Interviewer: The target is a PqqD family protein from Eubacteriales: MIFNKVENSYIGLLREETDGTRLFYPRAHSKPHFMNKTVYEIWDLIDNRSAQEIVNILKHKYPGVSEQRLLNDVNHTIAYLLNLEMIREVK

The starting nanobody, numbered sequentially along its chain, is: EVQLVESGGGLVQPGGSLRLSCAASGYTSSNFLFGWYRQAPGKGREFVAAITSGGRTLYADSVKGRFTISRDNSKNTVYLQMNSLRAEDTAVYYCAAIGYGSYDFDYWGQGTQVTVSS

Designer: All structures and outcomes here are computed predictions, untested by experiment.

Interviewer: Binder Tyr100, in CDR3, lies against target His29, Lys31 and His33 and hydrogen-bonds to the nearby backbone. Is Tyr100Arg beneficial, detrimental or neutral?

Designer: Beneficial, as predicted by the model, and it becomes the running best. Arg100 hydrogen-bonds to target His29 and the His33 backbone and forms a salt bridge with Glu85. That charge pairing probably explains the gain.

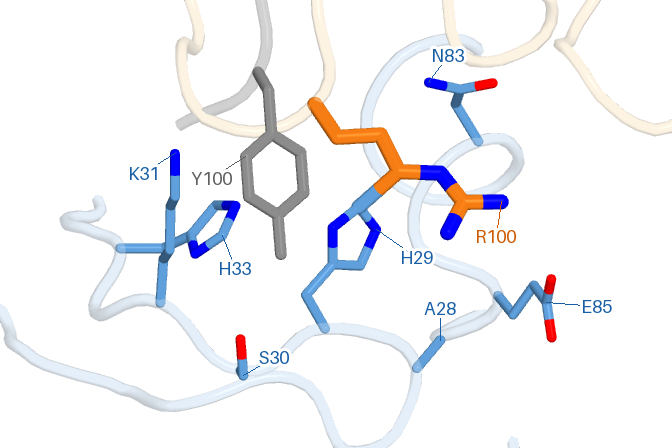
Tyr100Arg near target His29, His33 and Glu85, with the old side chain gray, the new one orange and target residues blue. Only one of the repeated predictions is pictured each time, with dashes for its possible hydrogen bonds; the text goes by what most predictions agree on, which may be fewer bonds.

Interviewer: Binder Phe32, in CDR1, has no stable contact, and Ile98, in CDR3, grazes target Tyr80. Would Phe32Tyr/Ile98Arg be preferred over the running best?

Designer: No, it is predicted to bind far worse. Tyr32 gains no contact, while Arg98 rests on target Tyr80, possibly leaving its charge without a partner.

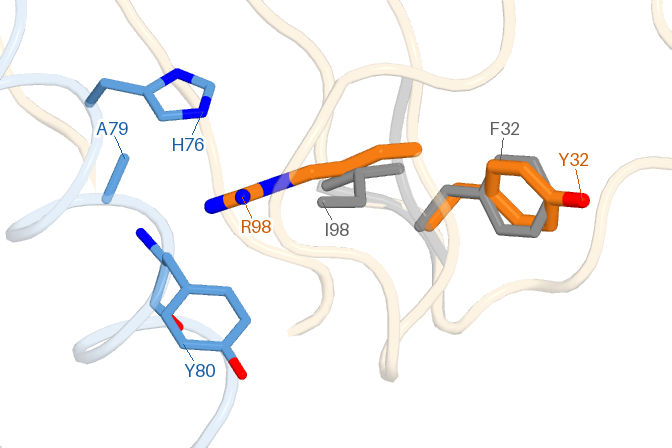
Phe32Tyr/Ile98Arg with target His76, Ala79 and Tyr80.

Interviewer: In CDR2, Ser53 hydrogen-bonds to target Asn83, and Leu58 sits against target Asn75, Ile78 and Ala79. How would Ser53Leu/Leu58Tyr change the interaction?

Designer: It is expected to weaken it greatly. The mutant cannot be placed reliably, so contacts offer no explanation.

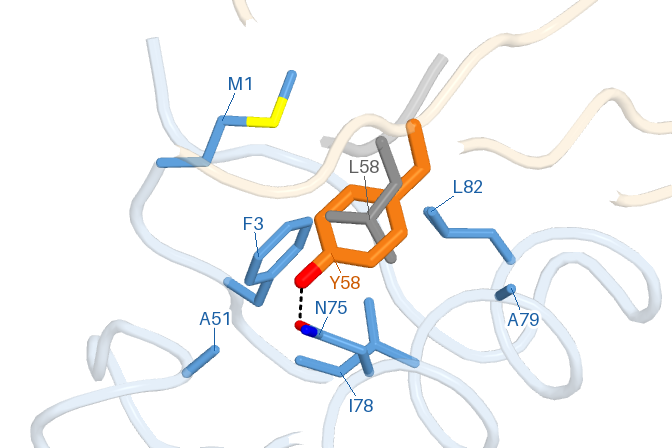
Leu58Tyr with target Phe3, Asn75, Ile78 and Ala79.

Interviewer: In CDR3, Arg100 pairs with target Glu85, and Ser102 brushes target Tyr80. Which label fits Arg100Trp/Ser102Asp?

Designer: Strongly detrimental in the prediction. Trp100 meets target His29 and Leu84, but the salt bridge and hydrogen bonds disappear. That loss may be responsible, though Asp102, still brushing target Tyr80, could contribute.

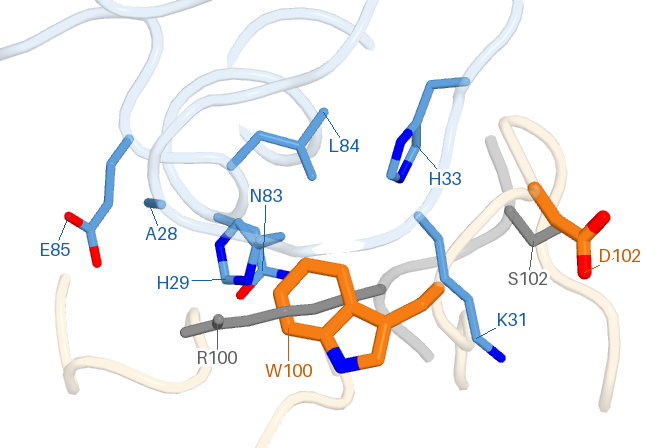
Arg100Trp/Ser102Asp with target His29, Leu84 and Glu85.

Interviewer: Binder Ser53 bonds to target Asn83, and Asp104, in CDR3, skims target His76. Would Ser53Thr/Asp104Gly be preferred?

Designer: No, the running best is predicted to bind far better. Thr53 keeps the bonds, but binder Tyr103 loses its backbone hydrogen bond to target His76, and binder Glu46 leaves target Gln68. Glycine may loosen CDR3, although neither edit is isolated.

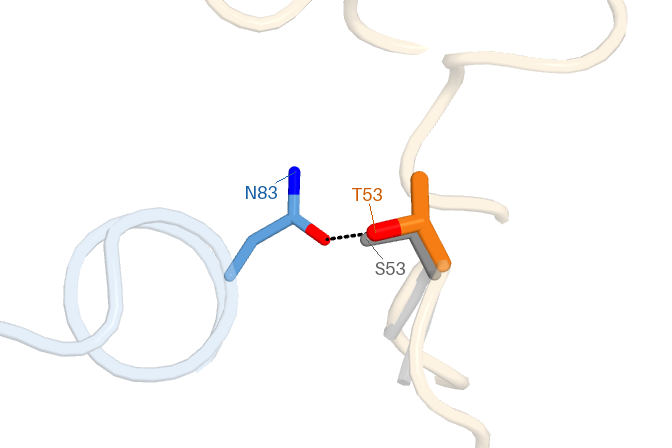
Ser53Thr with target Asn83.

Interviewer: How would Ile98Arg alone, at the edge of target Tyr80, change the interaction?

Designer: It sharply weakens predicted binding. Arg98 again lies against target Tyr80, and the contact with target Gln68 goes. This edit is harmful by itself, perhaps because a long, charged side chain fits poorly here.

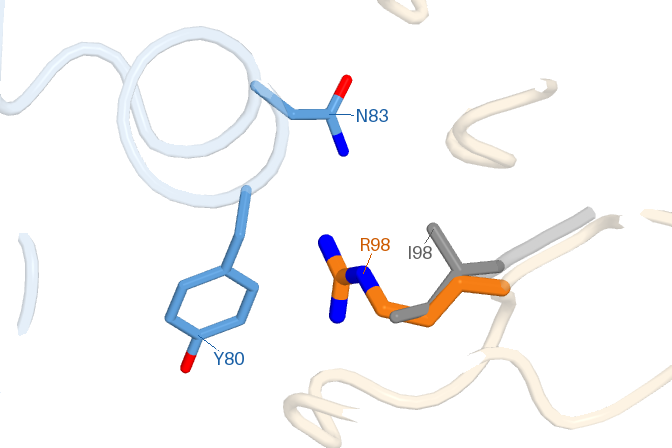
Ile98Arg with target Tyr80 and Asn83.

Interviewer: Gly99, in CDR3, has no lasting target contact. Is Gly99Arg beneficial, detrimental or neutral?

Designer: Neutral in the model, so it is not kept. Arg99 also finds no partner, which probably explains the indifference.

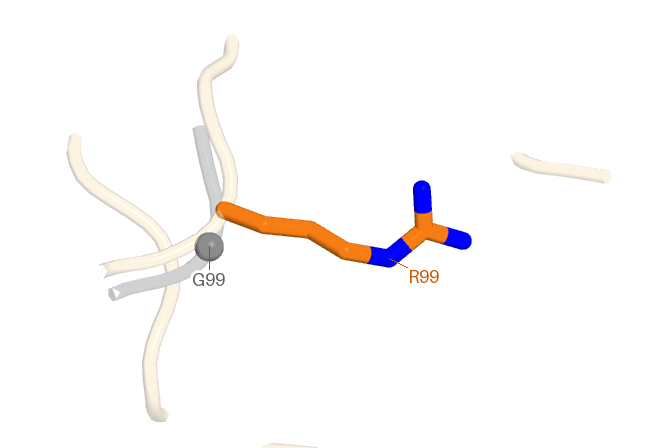
Gly99Arg, with no target residue close enough to draw.

Interviewer: Binder Leu58 covers target Ile78 and Ala79, while binder Asp104 just reaches target His76. Would Leu58Gln/Asp104His be preferred?

Designer: No, its predicted binding is far worse, with no dependable placement. Polar glutamine may suit that greasy patch poorly, but the cause is unresolved.

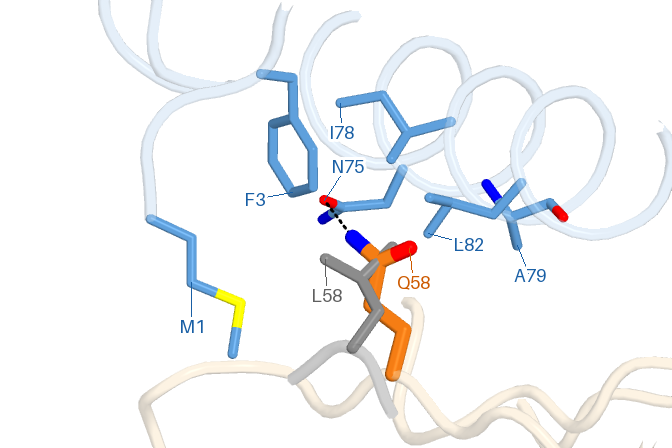
Leu58Gln with target Phe3, Ile78 and Ala79.

Interviewer: Gly101, in CDR3, lightly touches target His33. What would Gly101Asp do to the interaction?

Designer: Likely nothing, by the prediction, so glycine stays. Asp101 hydrogen-bonds to target His29 and forms a salt bridge with Lys31. The cost of stripping water from those groups may cancel the benefit.

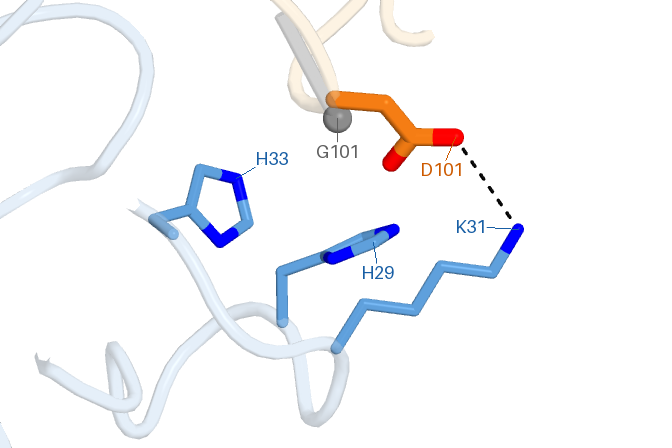
Gly101Asp with target His29, Lys31 and His33.

Interviewer: Binder Arg100 engages target His29, His33 and Glu85, and binder Ser102 grazes target Tyr80. How would you label Arg100Gln/Ser102Tyr?

Designer: Strongly detrimental, as modelled. Gln100 bonds to target Asn83, and Tyr102 reaches target Leu23, Pro32 and Phe34. However, the salt bridge goes, and binder Tyr103 loses target Val39 and His76. Those losses seem to outweigh the additions.

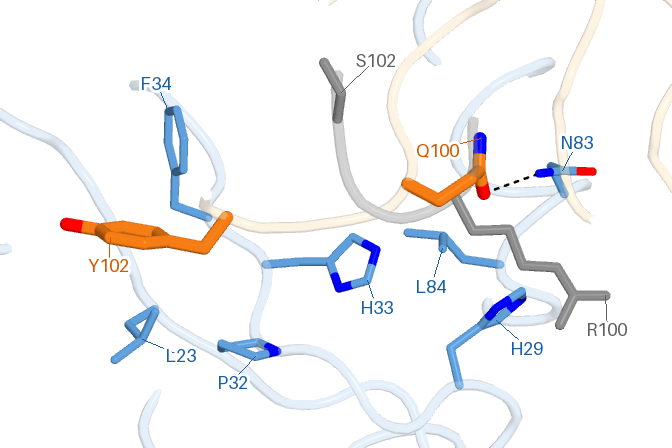
Arg100Gln/Ser102Tyr with target Leu23, Pro32, Phe34 and Asn83.

Interviewer: Gly54, in CDR2, has no stable contact, and Phe105, in CDR3, rests on target His76. Would Gly54Arg/Phe105Trp be preferred?

Designer: Yes, it is predicted to bind far better, and both edits join Arg100 in the running best. Arg54 forms a salt bridge with target Glu85, while Trp105 offers target His76 a broader ring. Either or both could supply the gain.

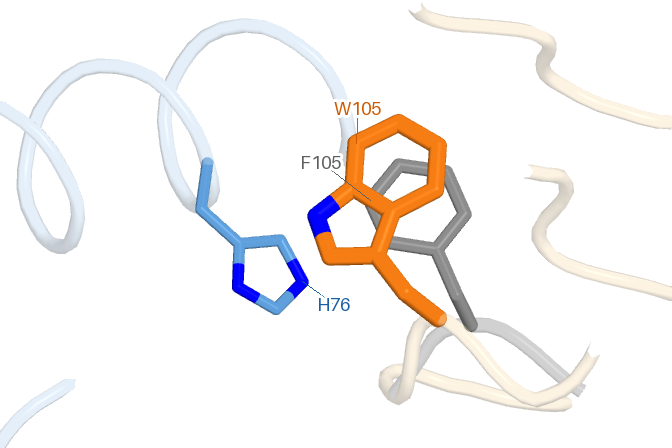
Phe105Trp with target His76.

Interviewer: Ser29, in CDR1, makes no consistent contact, and binder Trp105 now lies on target His76. How would Ser29Ile/Trp105Tyr change the interaction?

Designer: It is expected to weaken it. Ile29 finds no partner, Tyr105 still meets target His76, and binder Asn31 loses its backbone bond to target Asn83. The smaller ring may cover the histidine less well, though Ile29 could also matter.

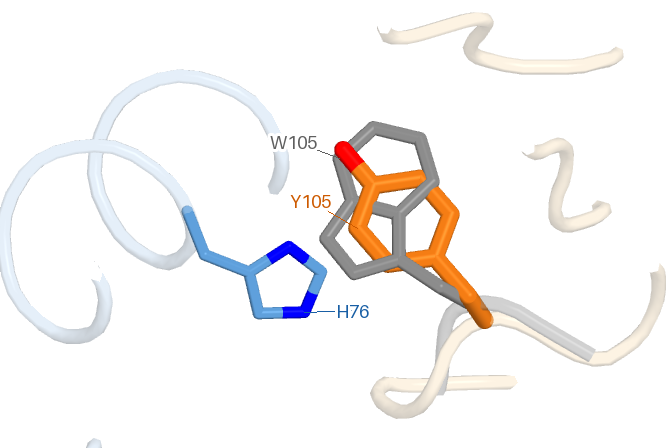
Trp105Tyr with target His76.

Interviewer: At that same contact with target His76, is Trp105Leu beneficial, detrimental or neutral?

Designer: Highly detrimental in the prediction. Leu105 loses steady contact with the target, and binder Tyr37 and Ile98 meet target His76 instead. This suggests that the position needs a large aromatic ring to reach it.

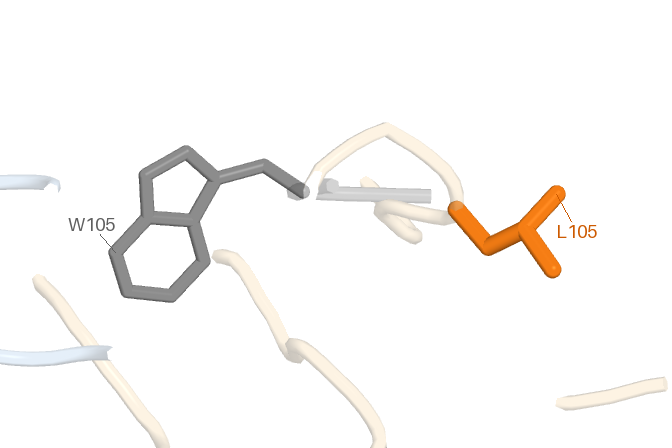
Trp105Leu, with the old binder laid onto the new pose and no target residue close enough to draw.

Interviewer: In CDR1, Phe32 now brushes target Asn83, and Leu33 nestles against target Ala79 and Asn83. Would Phe32Leu/Leu33Arg be preferred?

Designer: No, the running best has far better predicted binding. The mutant's placement is uncertain, so a charge buried against target Ala79 is only a possible explanation.

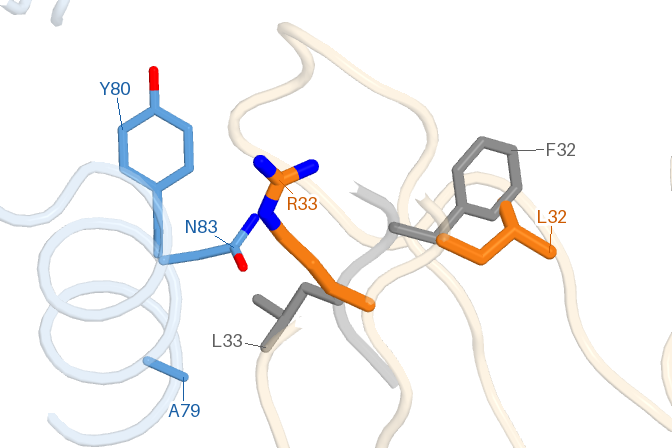
Phe32Leu/Leu33Arg laid onto the earlier design's pose, with target Ala79, Tyr80 and Asn83.

Interviewer: Binder Leu58 now touches target Phe3, Asn75, Ile78 and Ala79, and binder Ser102 skims target Tyr80. How would Leu58Ser/Ser102Asn affect the interaction?

Designer: It weakens it in the model. Ser58 only grazes target Met1, Ala79 and Leu82, while Asn102 keeps its faint contact. Lost hydrophobic packing is the likelier cause.

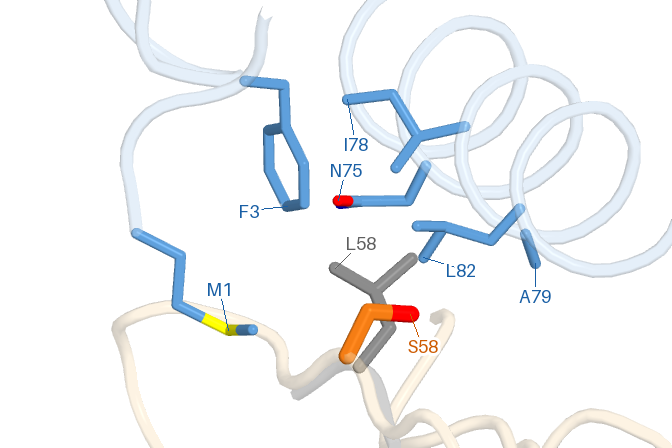
Leu58Ser with target Met1, Phe3, Ile78, Ala79 and Leu82.

Interviewer: Binder Ser53 bonds to target Asn83 through both backbone and side chain. Which label fits Ser53Asn?

Designer: Neutral by prediction, so serine stays. Asn53 keeps the backbone bond, and its side chain bonds to the backbone of target Asn83, apparently an even trade.

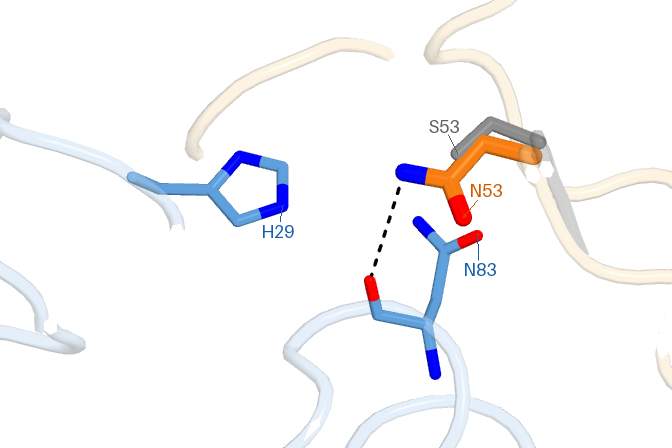
Ser53Asn with target His29 and Asn83.

Interviewer: Which design is best overall?

Designer: Gly54Arg/Tyr100Arg/Phe105Trp, predicted to bind far better than the start, with a confidently modelled interface: EVQLVESGGGLVQPGGSLRLSCAASGYTSSNFLFGWYRQAPGKGREFVAAITSRGRTLYADSVKGRFTISRDNSKNTVYLQMNSLRAEDTAVYYCAAIGRGSYDWDYWGQGTQVTVSS

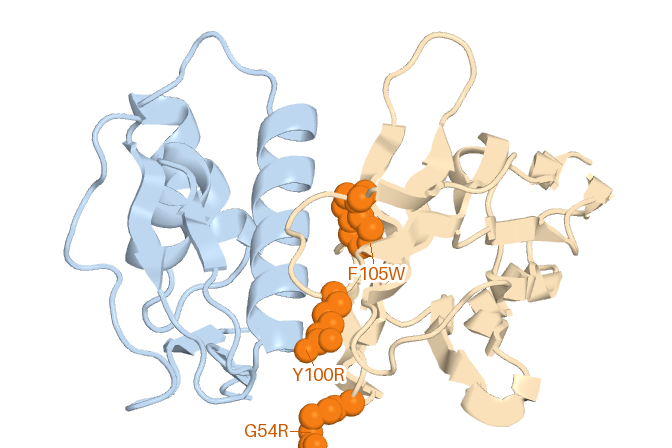
The final complex, with the target pale blue, the binder pale orange and the side chains changed by Gly54Arg/Tyr100Arg/Phe105Trp as orange spheres.

Interviewer: What does this target want from a binder?

Designer: The predictions favor covering the target's helical face from Gln68 to Asn83. Binder Leu33 and Leu58 supply hydrophobic packing around target Ala79, while binder Tyr103 and Trp105 set aromatic rings against target His76. Binder Asn31 and a small polar residue at 53, serine or asparagine, hydrogen-bond to target Asn83. Framework residues 45 to 47 hold target Gln68 and Asn72.

They also favor positive charge near target Glu85. Binder Arg100 helps alone, although its contacts are not among the steady ones in the final complex, where binder Arg54 makes the salt bridge.

The predictions argue against arginine at binder position 98 and leucine at 105. Replacing binder Leu33, Leu58, Arg100 or Asp104 also looks risky, though that evidence comes from paired edits. Extra contacts alone promise little, especially if existing ones around target His76 and Glu85 are lost.